# Nanobody mutations against a bacterial DUF4198 protein

The target was a bacterial DUF4198 domain-containing protein. The modelled nanobody site covered several strands and their neighbouring loops.

Target sequence: MRISTAFLATLLTAATAQAHDLWLDHKANGYELLYGHRHSGHSGQDTIEYKPDAVKQVVCFDTNGKAIGQGATESYPARLAGDCATAYALLSSGYWTKTPYGNKNVPKDQVEVAVSSWLSFEGVKRIDHWGQALARPLTQDLELVPLEDPLALGEGDKLRLLVTFRGQPAAKAVVAYDGKPRGETGPDGLVNVKVRHGGPQAIEATLRRALDGTKADEEVHTSTLSFDLGGRP

Starting nanobody: EVQLVESGGGLVQPGGSLRLSCAASDYTFSETEYGWYRQAPGKGREFVAAISPGGITLYADSVKGRFTISRDNSKNTVYLQMNSLRAEDTAVYYCAALPRDPDEDDYWGQGTQVTVSS

In silico complex, binder last:
Amino acid sequence: MRISTAFLATLLTAATAQAHDLWLDHKANGYELLYGHRHSGHSGQDTIEYKPDAVKQVVCFDTNGKAIGQGATESYPARLAGDCATAYALLSSGYWTKTPYGNKNVPKDQVEVAVSSWLSFEGVKRIDHWGQALARPLTQDLELVPLEDPLALGEGDKLRLLVTFRGQPAAKAVVAYDGKPRGETGPDGLVNVKVRHGGPQAIEATLRRALDGTKADEEVHTSTLSFDLGGRP
Amino acid sequence: EVQLVESGGGLVQPGGSLRLSCAASDYTFSETEYGWYRQAPGKGREFVAAISPGGITLYADSVKGRFTISRDNSKNTVYLQMNSLRAEDTAVYYCAALPRDPDEDDYWGQGTQVTVSS
Repeated sequence: MRISTAFLATLLTAATAQAHDLWLDHKANGYELLYGHRHSGHSGQDTIEYKPDAVKQVVCFDTNGKAIGQGATESYPARLAGDCATAYALLSSGYWTKTPYGNKNVPKDQVEVAVSSWLSFEGVKRIDHWGQALARPLTQDLELVPLEDPLALGEGDKLRLLVTFRGQPAAKAVVAYDGKPRGETGPDGLVNVKVRHGGPQAIEATLRRALDGTKADEEVHTSTLSFDLGGRP
Repeated sequence: EVQLVESGGGLVQPGGSLRLSCAASDYTFSETEYGWYRQAPGKGREFVAAISPGGITLYADSVKGRFTISRDNSKNTVYLQMNSLRAEDTAVYYCAALPRDPDEDDYWGQGTQVTVSS
């Protein structure tokens, strides 16, 4: 079978077509969960207010991978106190259906004509301190797991990643760096990404799972791994 | 690459009929949702009718009972039968292919002019 534009477009669209970024902004006294356009040309960042009930988890992990705190999620933005080795958040805006009138935030059984429909999950993992115990999945969600200390990397270095779902290697996850597809995982869940600059790093994985139900055709999971490096961005 | 070519437009008197055709160069045609949209001068593009792979149809309120969308999978062609035409139906009519992938852009034809005038 020729690799067609449809296969490459699925690879590209799965990795590059997320219209919005999800990130944990680290402040002196903790973190804020933000959504929108992280690198807007107008103001540097341009945020969109999510509904608090879309926030499913906000968790702080120590260097041993132990959960040591939970976020405050009652109001926008969700907040996480303290300083985490890994800070993690999961957002789900629920069901989406593409219709001839456009995308609607409803399950497909609530529209007359559904072109397609999906259940959305969006995660972010931010690493500020490393311990070898963190070289494993910390969640049951789609997760990018650095196999070595990512904070020790520089431009030109290889970032070795394991992509997991429900704690197991995830095949067919599309991996993007700064929004550009760089690879797809095989059965072992492994993928390598070359570090291309200093400063903030963002690597995103996308996994689509068929869902044989009346409310959606598939689950669409995205997860962003972020960390900061020294040097120029 | 999906290519869509509309035909069948023209000038017609109020109360008349036209049948538009959309030939699709799309080897996934039988699995693809198609629609008709229209744009009057100085206005935005608006939805007219859509048809699913399984033949389920949807119509804008303004055309219900007057327009019928259909598809022929053996000819990769979508049709819009327009009856009881009114002056407000005057527009450029576009065929669109609506991919199931939420991240894939829709595909559009170049359009065909329909003019309803006495």

All structures and effects on binding described here were predicted by computer, and none was measured in a laboratory. Residues are numbered sequentially along each chain, without an antibody numbering scheme.

At the start, the nanobody's framework and CDR2 lay against target P100 and Y101, while CDR3 reached target K98, V115, S116, W118, R208 and D217. Each design was made from the best design so far and compared with it.

## CDR3 around target K98

The first design combined Y27A, L98K and R100Y. Binder Y27, in CDR1, had no consistent contact, L98 packed against target P100 and V115, and R100 formed hydrogen bonds with target V115 and S116 and a salt bridge with D217. The design underperformed in silico and could not be placed reliably. A charge on a nonpolar patch or the lost salt bridge may have been responsible, but the effects were not separated.

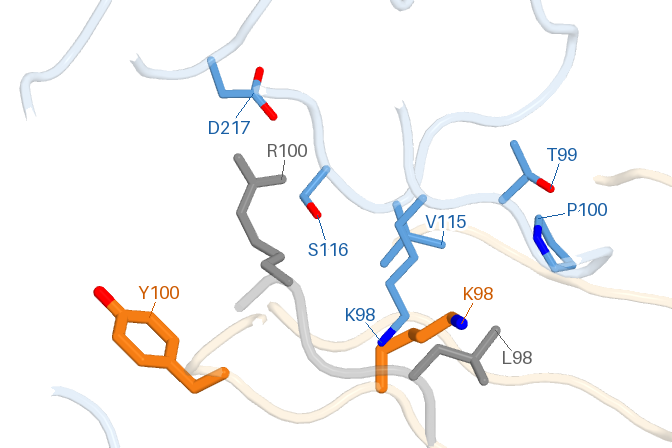
L98K and R100Y overlaid on the earlier pose near target P100, V115 and D217, with old side chains gray, new ones orange and target residues blue. These views use one predicted model apiece and draw its polar contacts as dashes; some don't hold up in repeat predictions, and the text doesn't count them.

D106Q replaced the CDR3 aspartate that formed a salt bridge with target K98. It was predicted to weaken binding greatly, and no dependable pose emerged. Glutamine can hydrogen bond but is neutral, so the charge pair probably mattered.

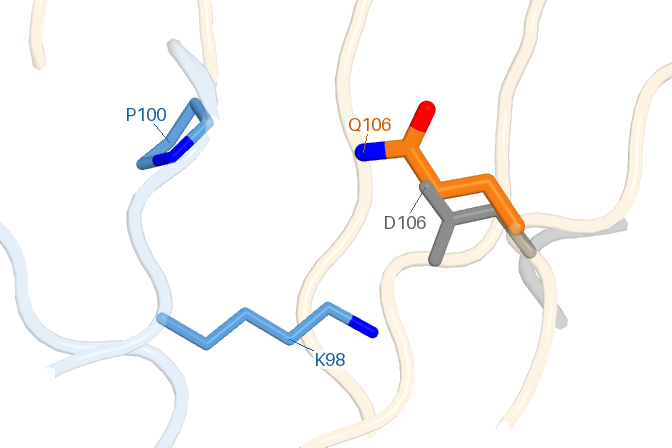
D106Q overlaid near target K98 and P100.

L98F put an aromatic ring where the binder's leucine rested on target P100 and V115. The predicted effect was strongly negative, leaving the nanobody's position uncertain. Both side chains are hydrophobic, which suggests that size and shape also counted here.

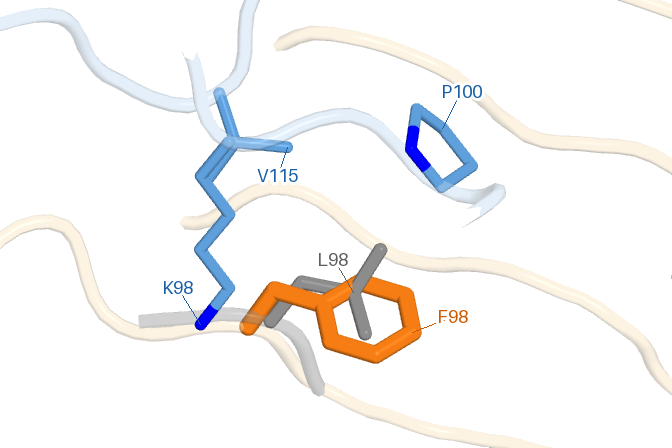
L98F overlaid near target K98, P100 and V115.

P99V changed the next CDR3 residue, whose backbone hydrogen bonded to target K98. This design was expected to be a stronger binder and became the best design so far. Valine kept that bond in a shifted pose. Removing the proline ring may have let the loop settle better, though no new contact at this position explained the gain.

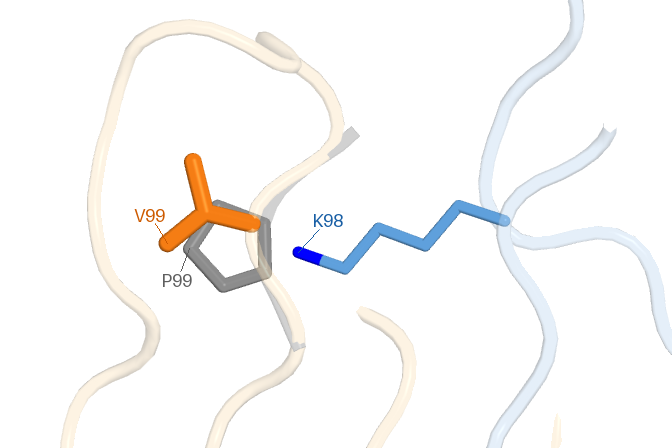
P99V beside target K98.

## The CDR2 patch and the middle of CDR3

With V99 in place, L58K, Y59M and R100T were made together. In CDR2, L58 lay against target P100, Y101, E112 and V113, and Y59 grazed target Y101. Binder R100 held target S116 and D217. The design underperformed badly in silico, with no trustworthy pose. Lost nonpolar packing and a lost charge pair were both plausible causes.

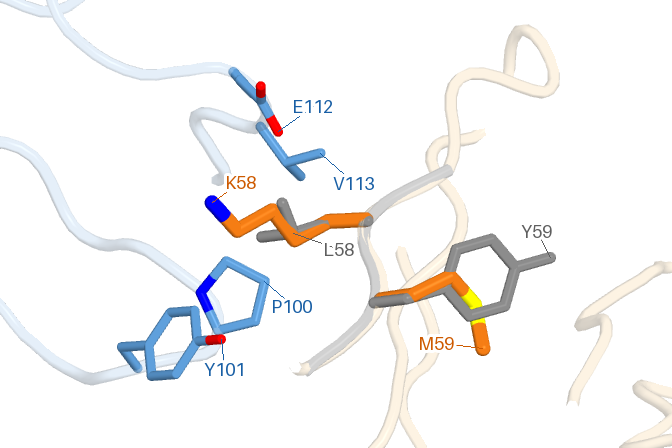
L58K and Y59M overlaid near target P100, Y101, E112 and V113.

D103F exchanged a CDR3 aspartate, paired with target R208, for a hydrophobic ring. The result was expected to be a much weaker binder and had no clear placement. In this background, the ring apparently could not make up for the salt bridge.

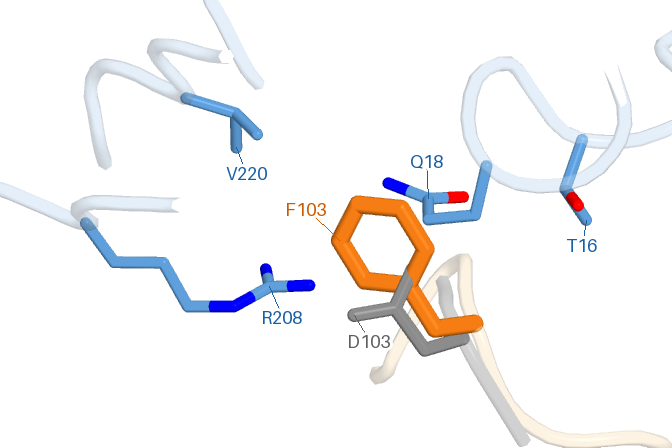
D103F overlaid near target Q18, R208 and V220.

R100K kept the positive charge of the binder residue that bridged to target D217 and met S116 through packing and a backbone hydrogen bond. The predicted effect was large and negative, and the pose was unresolved. Charge alone seemed insufficient here, perhaps because lysine lacks arginine's reach and broad hydrogen-bonding tip.

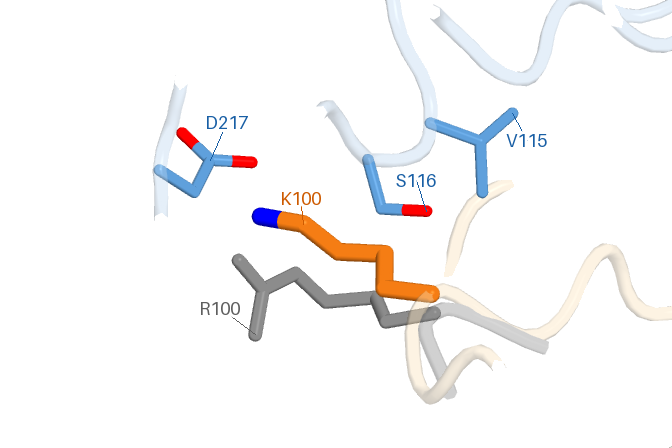
R100K overlaid near target V115, S116 and D217.

R100Q offered a neutral amide to the same target residues, S116 and D217. It was predicted to weaken binding sharply and gave no reliable complex. The shorter, uncharged side chain presumably gave up the salt bridge without compensation.

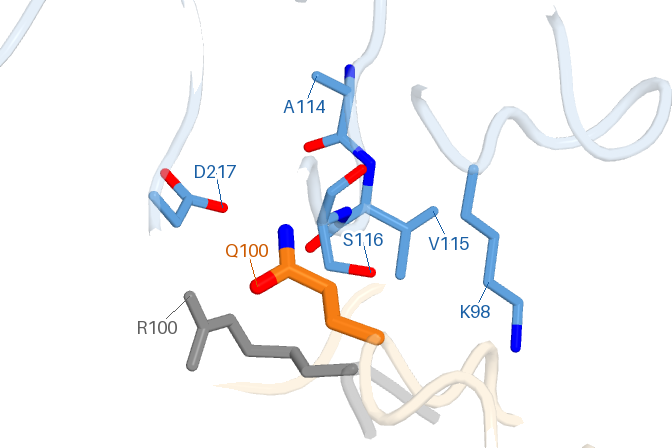
R100Q overlaid near target V115, S116 and D217.

Another design combined I56Y, T57F and P102R. In CDR2, I56 brushed target E112 and V113, and T57 brushed V113, while P102 in CDR3 sat against target W118. It underperformed by a wide margin in silico and lacked a credible pose. All three side chains grew, so crowding was possible, but no single mutation could be blamed.

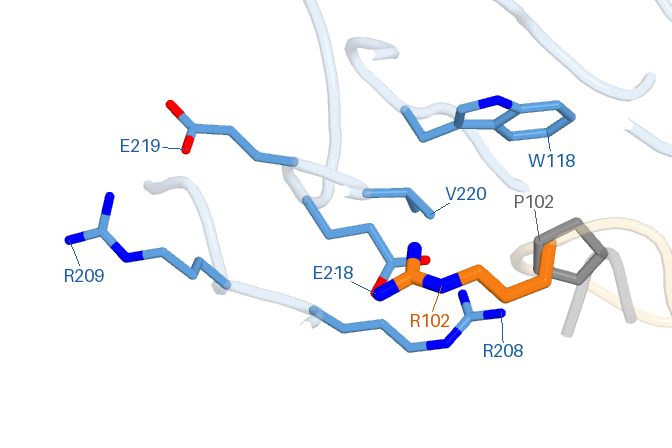
P102R overlaid near target W118, R208 and V220.

D101G removed the binder's other aspartate paired with target R208. A far weaker binder was expected, and its placement was uncertain. Glycine probably cost both the charge pair and some loop rigidity.

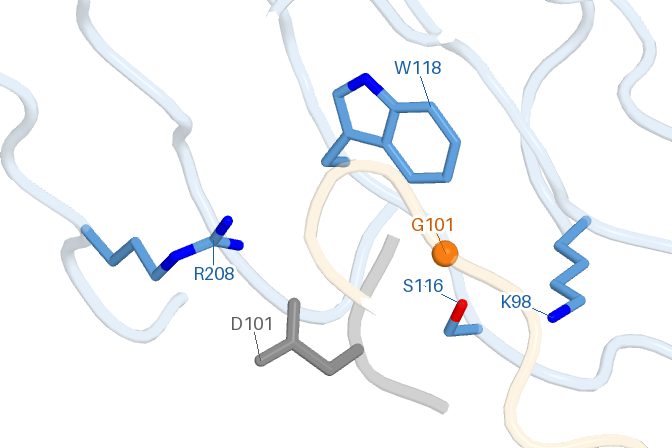
D101G overlaid near target S116, W118 and R208.

R100Y, now on its own, replaced the binder arginine at target S116 and D217 with an aromatic residue. The predicted effect was strongly negative, with no convincing pose. Tyrosine cannot form the salt bridge, and its rigid ring may have fitted poorly along the strand.

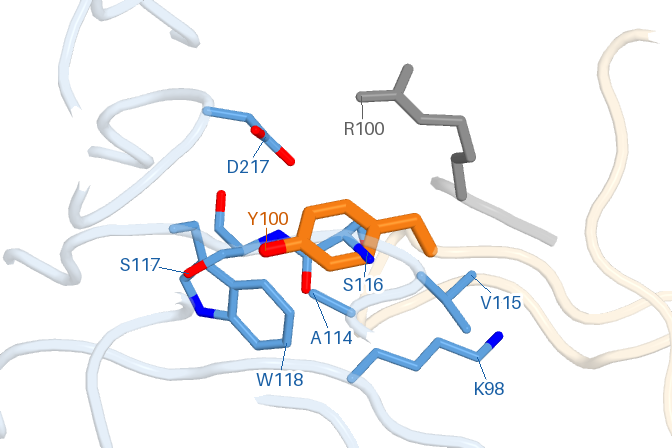
R100Y overlaid near target V115, S116, W118 and D217.

E33Q, R100K and D103F were then made together. Binder E33, in CDR1, packed against target V115, R100 engaged target S116 and D217, and D103 paired with target R208. The combination outperformed the P99V design in silico, and all three mutations were carried forward.

In the shifted pose, binder Q33 lightly touched target P100, V113, A114 and V115. Binder K100 lay along target V115 and S116, keeping the backbone hydrogen bond but not the salt bridge, and F103 packed against target Q18, R208 and V220. R100K and D103F had each been very unfavorable alone, so their effects depended on the accompanying mutations. The shift may have let packing replace two charge pairs, but the part played by E33Q was not isolated.

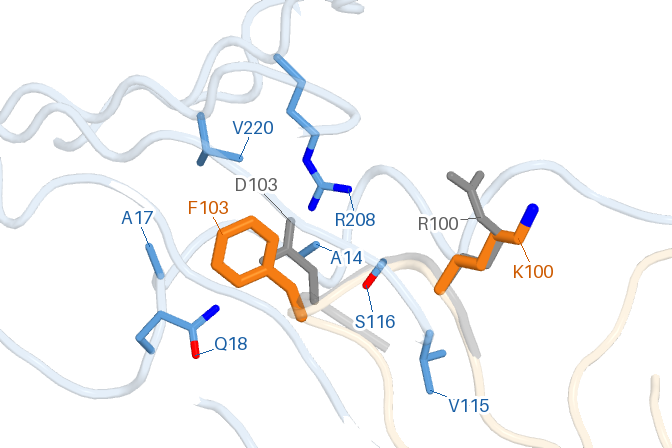
D103F and R100K near target Q18, V115, S116, R208 and V220, with the old binder overlaid on the new pose.

## CDR2 beside target V113

L58P altered the binder leucine that now covered target P100, Y101 and V113. It was predicted to weaken binding and was not kept. The nanobody took a different pose, in which proline reached only V113. Leucine's length probably helped it span the patch, and proline may also have strained the backbone.

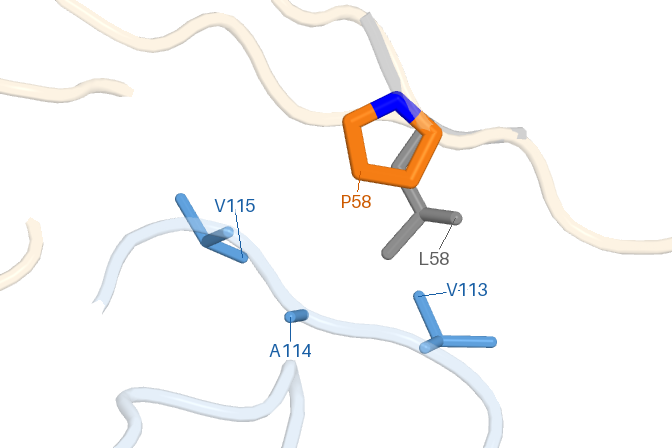
L58P near target V113, A114 and V115, with the old binder overlaid on the new pose.

S52T added a methyl group to a CDR2 serine that had no lasting contact with the target. The predicted effect was positive, making this the best design so far. The pose shifted, and threonine just reached target V113. A little extra nonpolar contact may have helped, though so light a touch is an incomplete explanation.

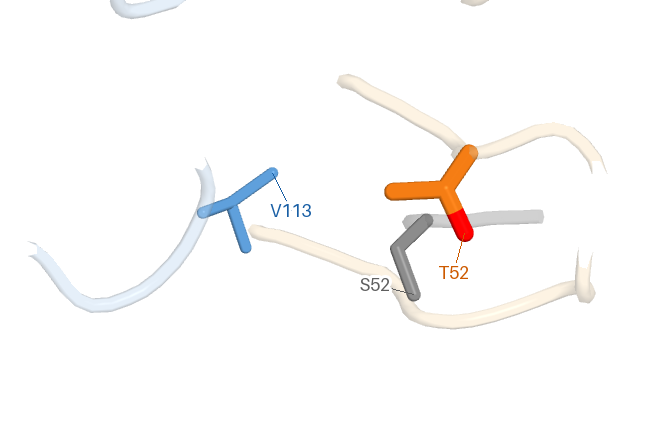
S52T beside target V113.

## CDR3 at target W118 and R208

F103Y added a hydroxyl to the binder ring, which by then rested on target T206, R208 and V220. The design underperformed the S52T design in silico. It adopted a different pose, with tyrosine against target H20, Y35 and I48. The original patch may have had no suitable room for a polar tip.

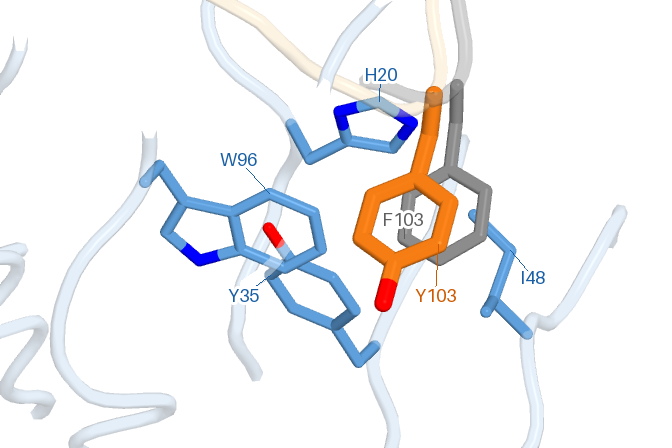
F103Y near target H20, Y35, I48 and W96, with the old binder overlaid on the new pose.

P102R, this time alone, replaced the binder proline lying against target W118. It was expected to give a much weaker binder. In a shifted pose, arginine hydrogen bonded to target S93, packed against S93 and W96, and formed a salt bridge with E122, while binder K100 lost its packing on target S116. The new contacts apparently did not repay the loss of that packing and of proline's compact fit on tryptophan.

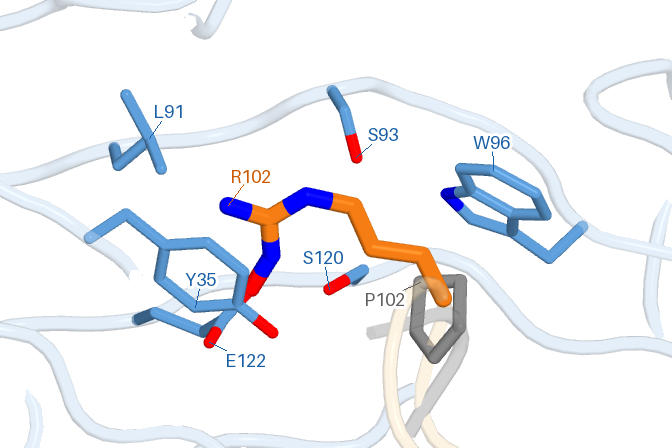
P102R near target S93, W96 and E122, with the old binder overlaid on the new pose.

## The whole interface

The best design overall carried E33Q, S52T, P99V, R100K and D103F. It far outperformed the starting nanobody in silico, and its interface was predicted with moderate confidence.

Final nanobody: EVQLVESGGGLVQPGGSLRLSCAASDYTFSETQYGWYRQAPGKGREFVAAITPGGITLYADSVKGRFTISRDNSKNTVYLQMNSLRAEDTAVYYCAALVKDPFEDDYWGQGTQVTVSS

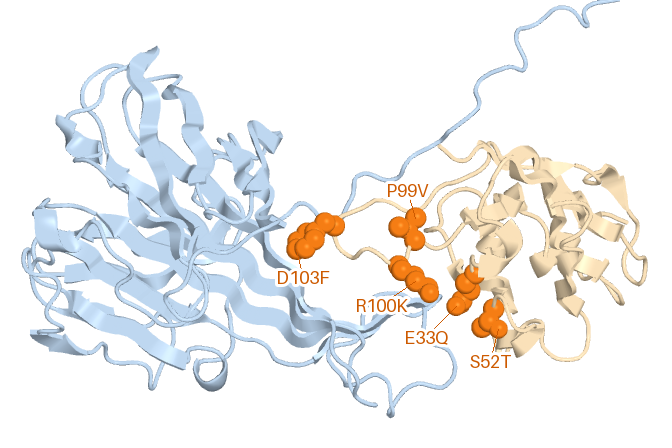
The final complex, with the target pale blue, the binder pale orange and side chains that differ from the start as orange spheres.

Around target P100, Y101, V113 and V115, the predictions favored a nonpolar surface made of binder F47, A50, L58 and L98, with T52 at its edge. Binder Y37 and Q33 added hydrogen bonds to the backbone of target P100 and A114, respectively. Y37, F47 and A50 were never varied, so their roles rest on modelled contacts alone.

In CDR3, the predictions favored backbone hydrogen bonds from V99 and K100 to target K98 and S116, and acidic side chains at 101 and 106 facing target R208 and K98. They also favored a compact proline at 102 on target W118 and phenylalanine at 103 over target T206, R208 and V220.

They argued against removing the charge at binder 101 or 106, and against proline at 58, phenylalanine at 98, glutamine or tyrosine at 100, arginine at 102 and tyrosine at 103. Binder K100 and F103 were favored only when introduced together alongside Q33, so they are best treated as a set.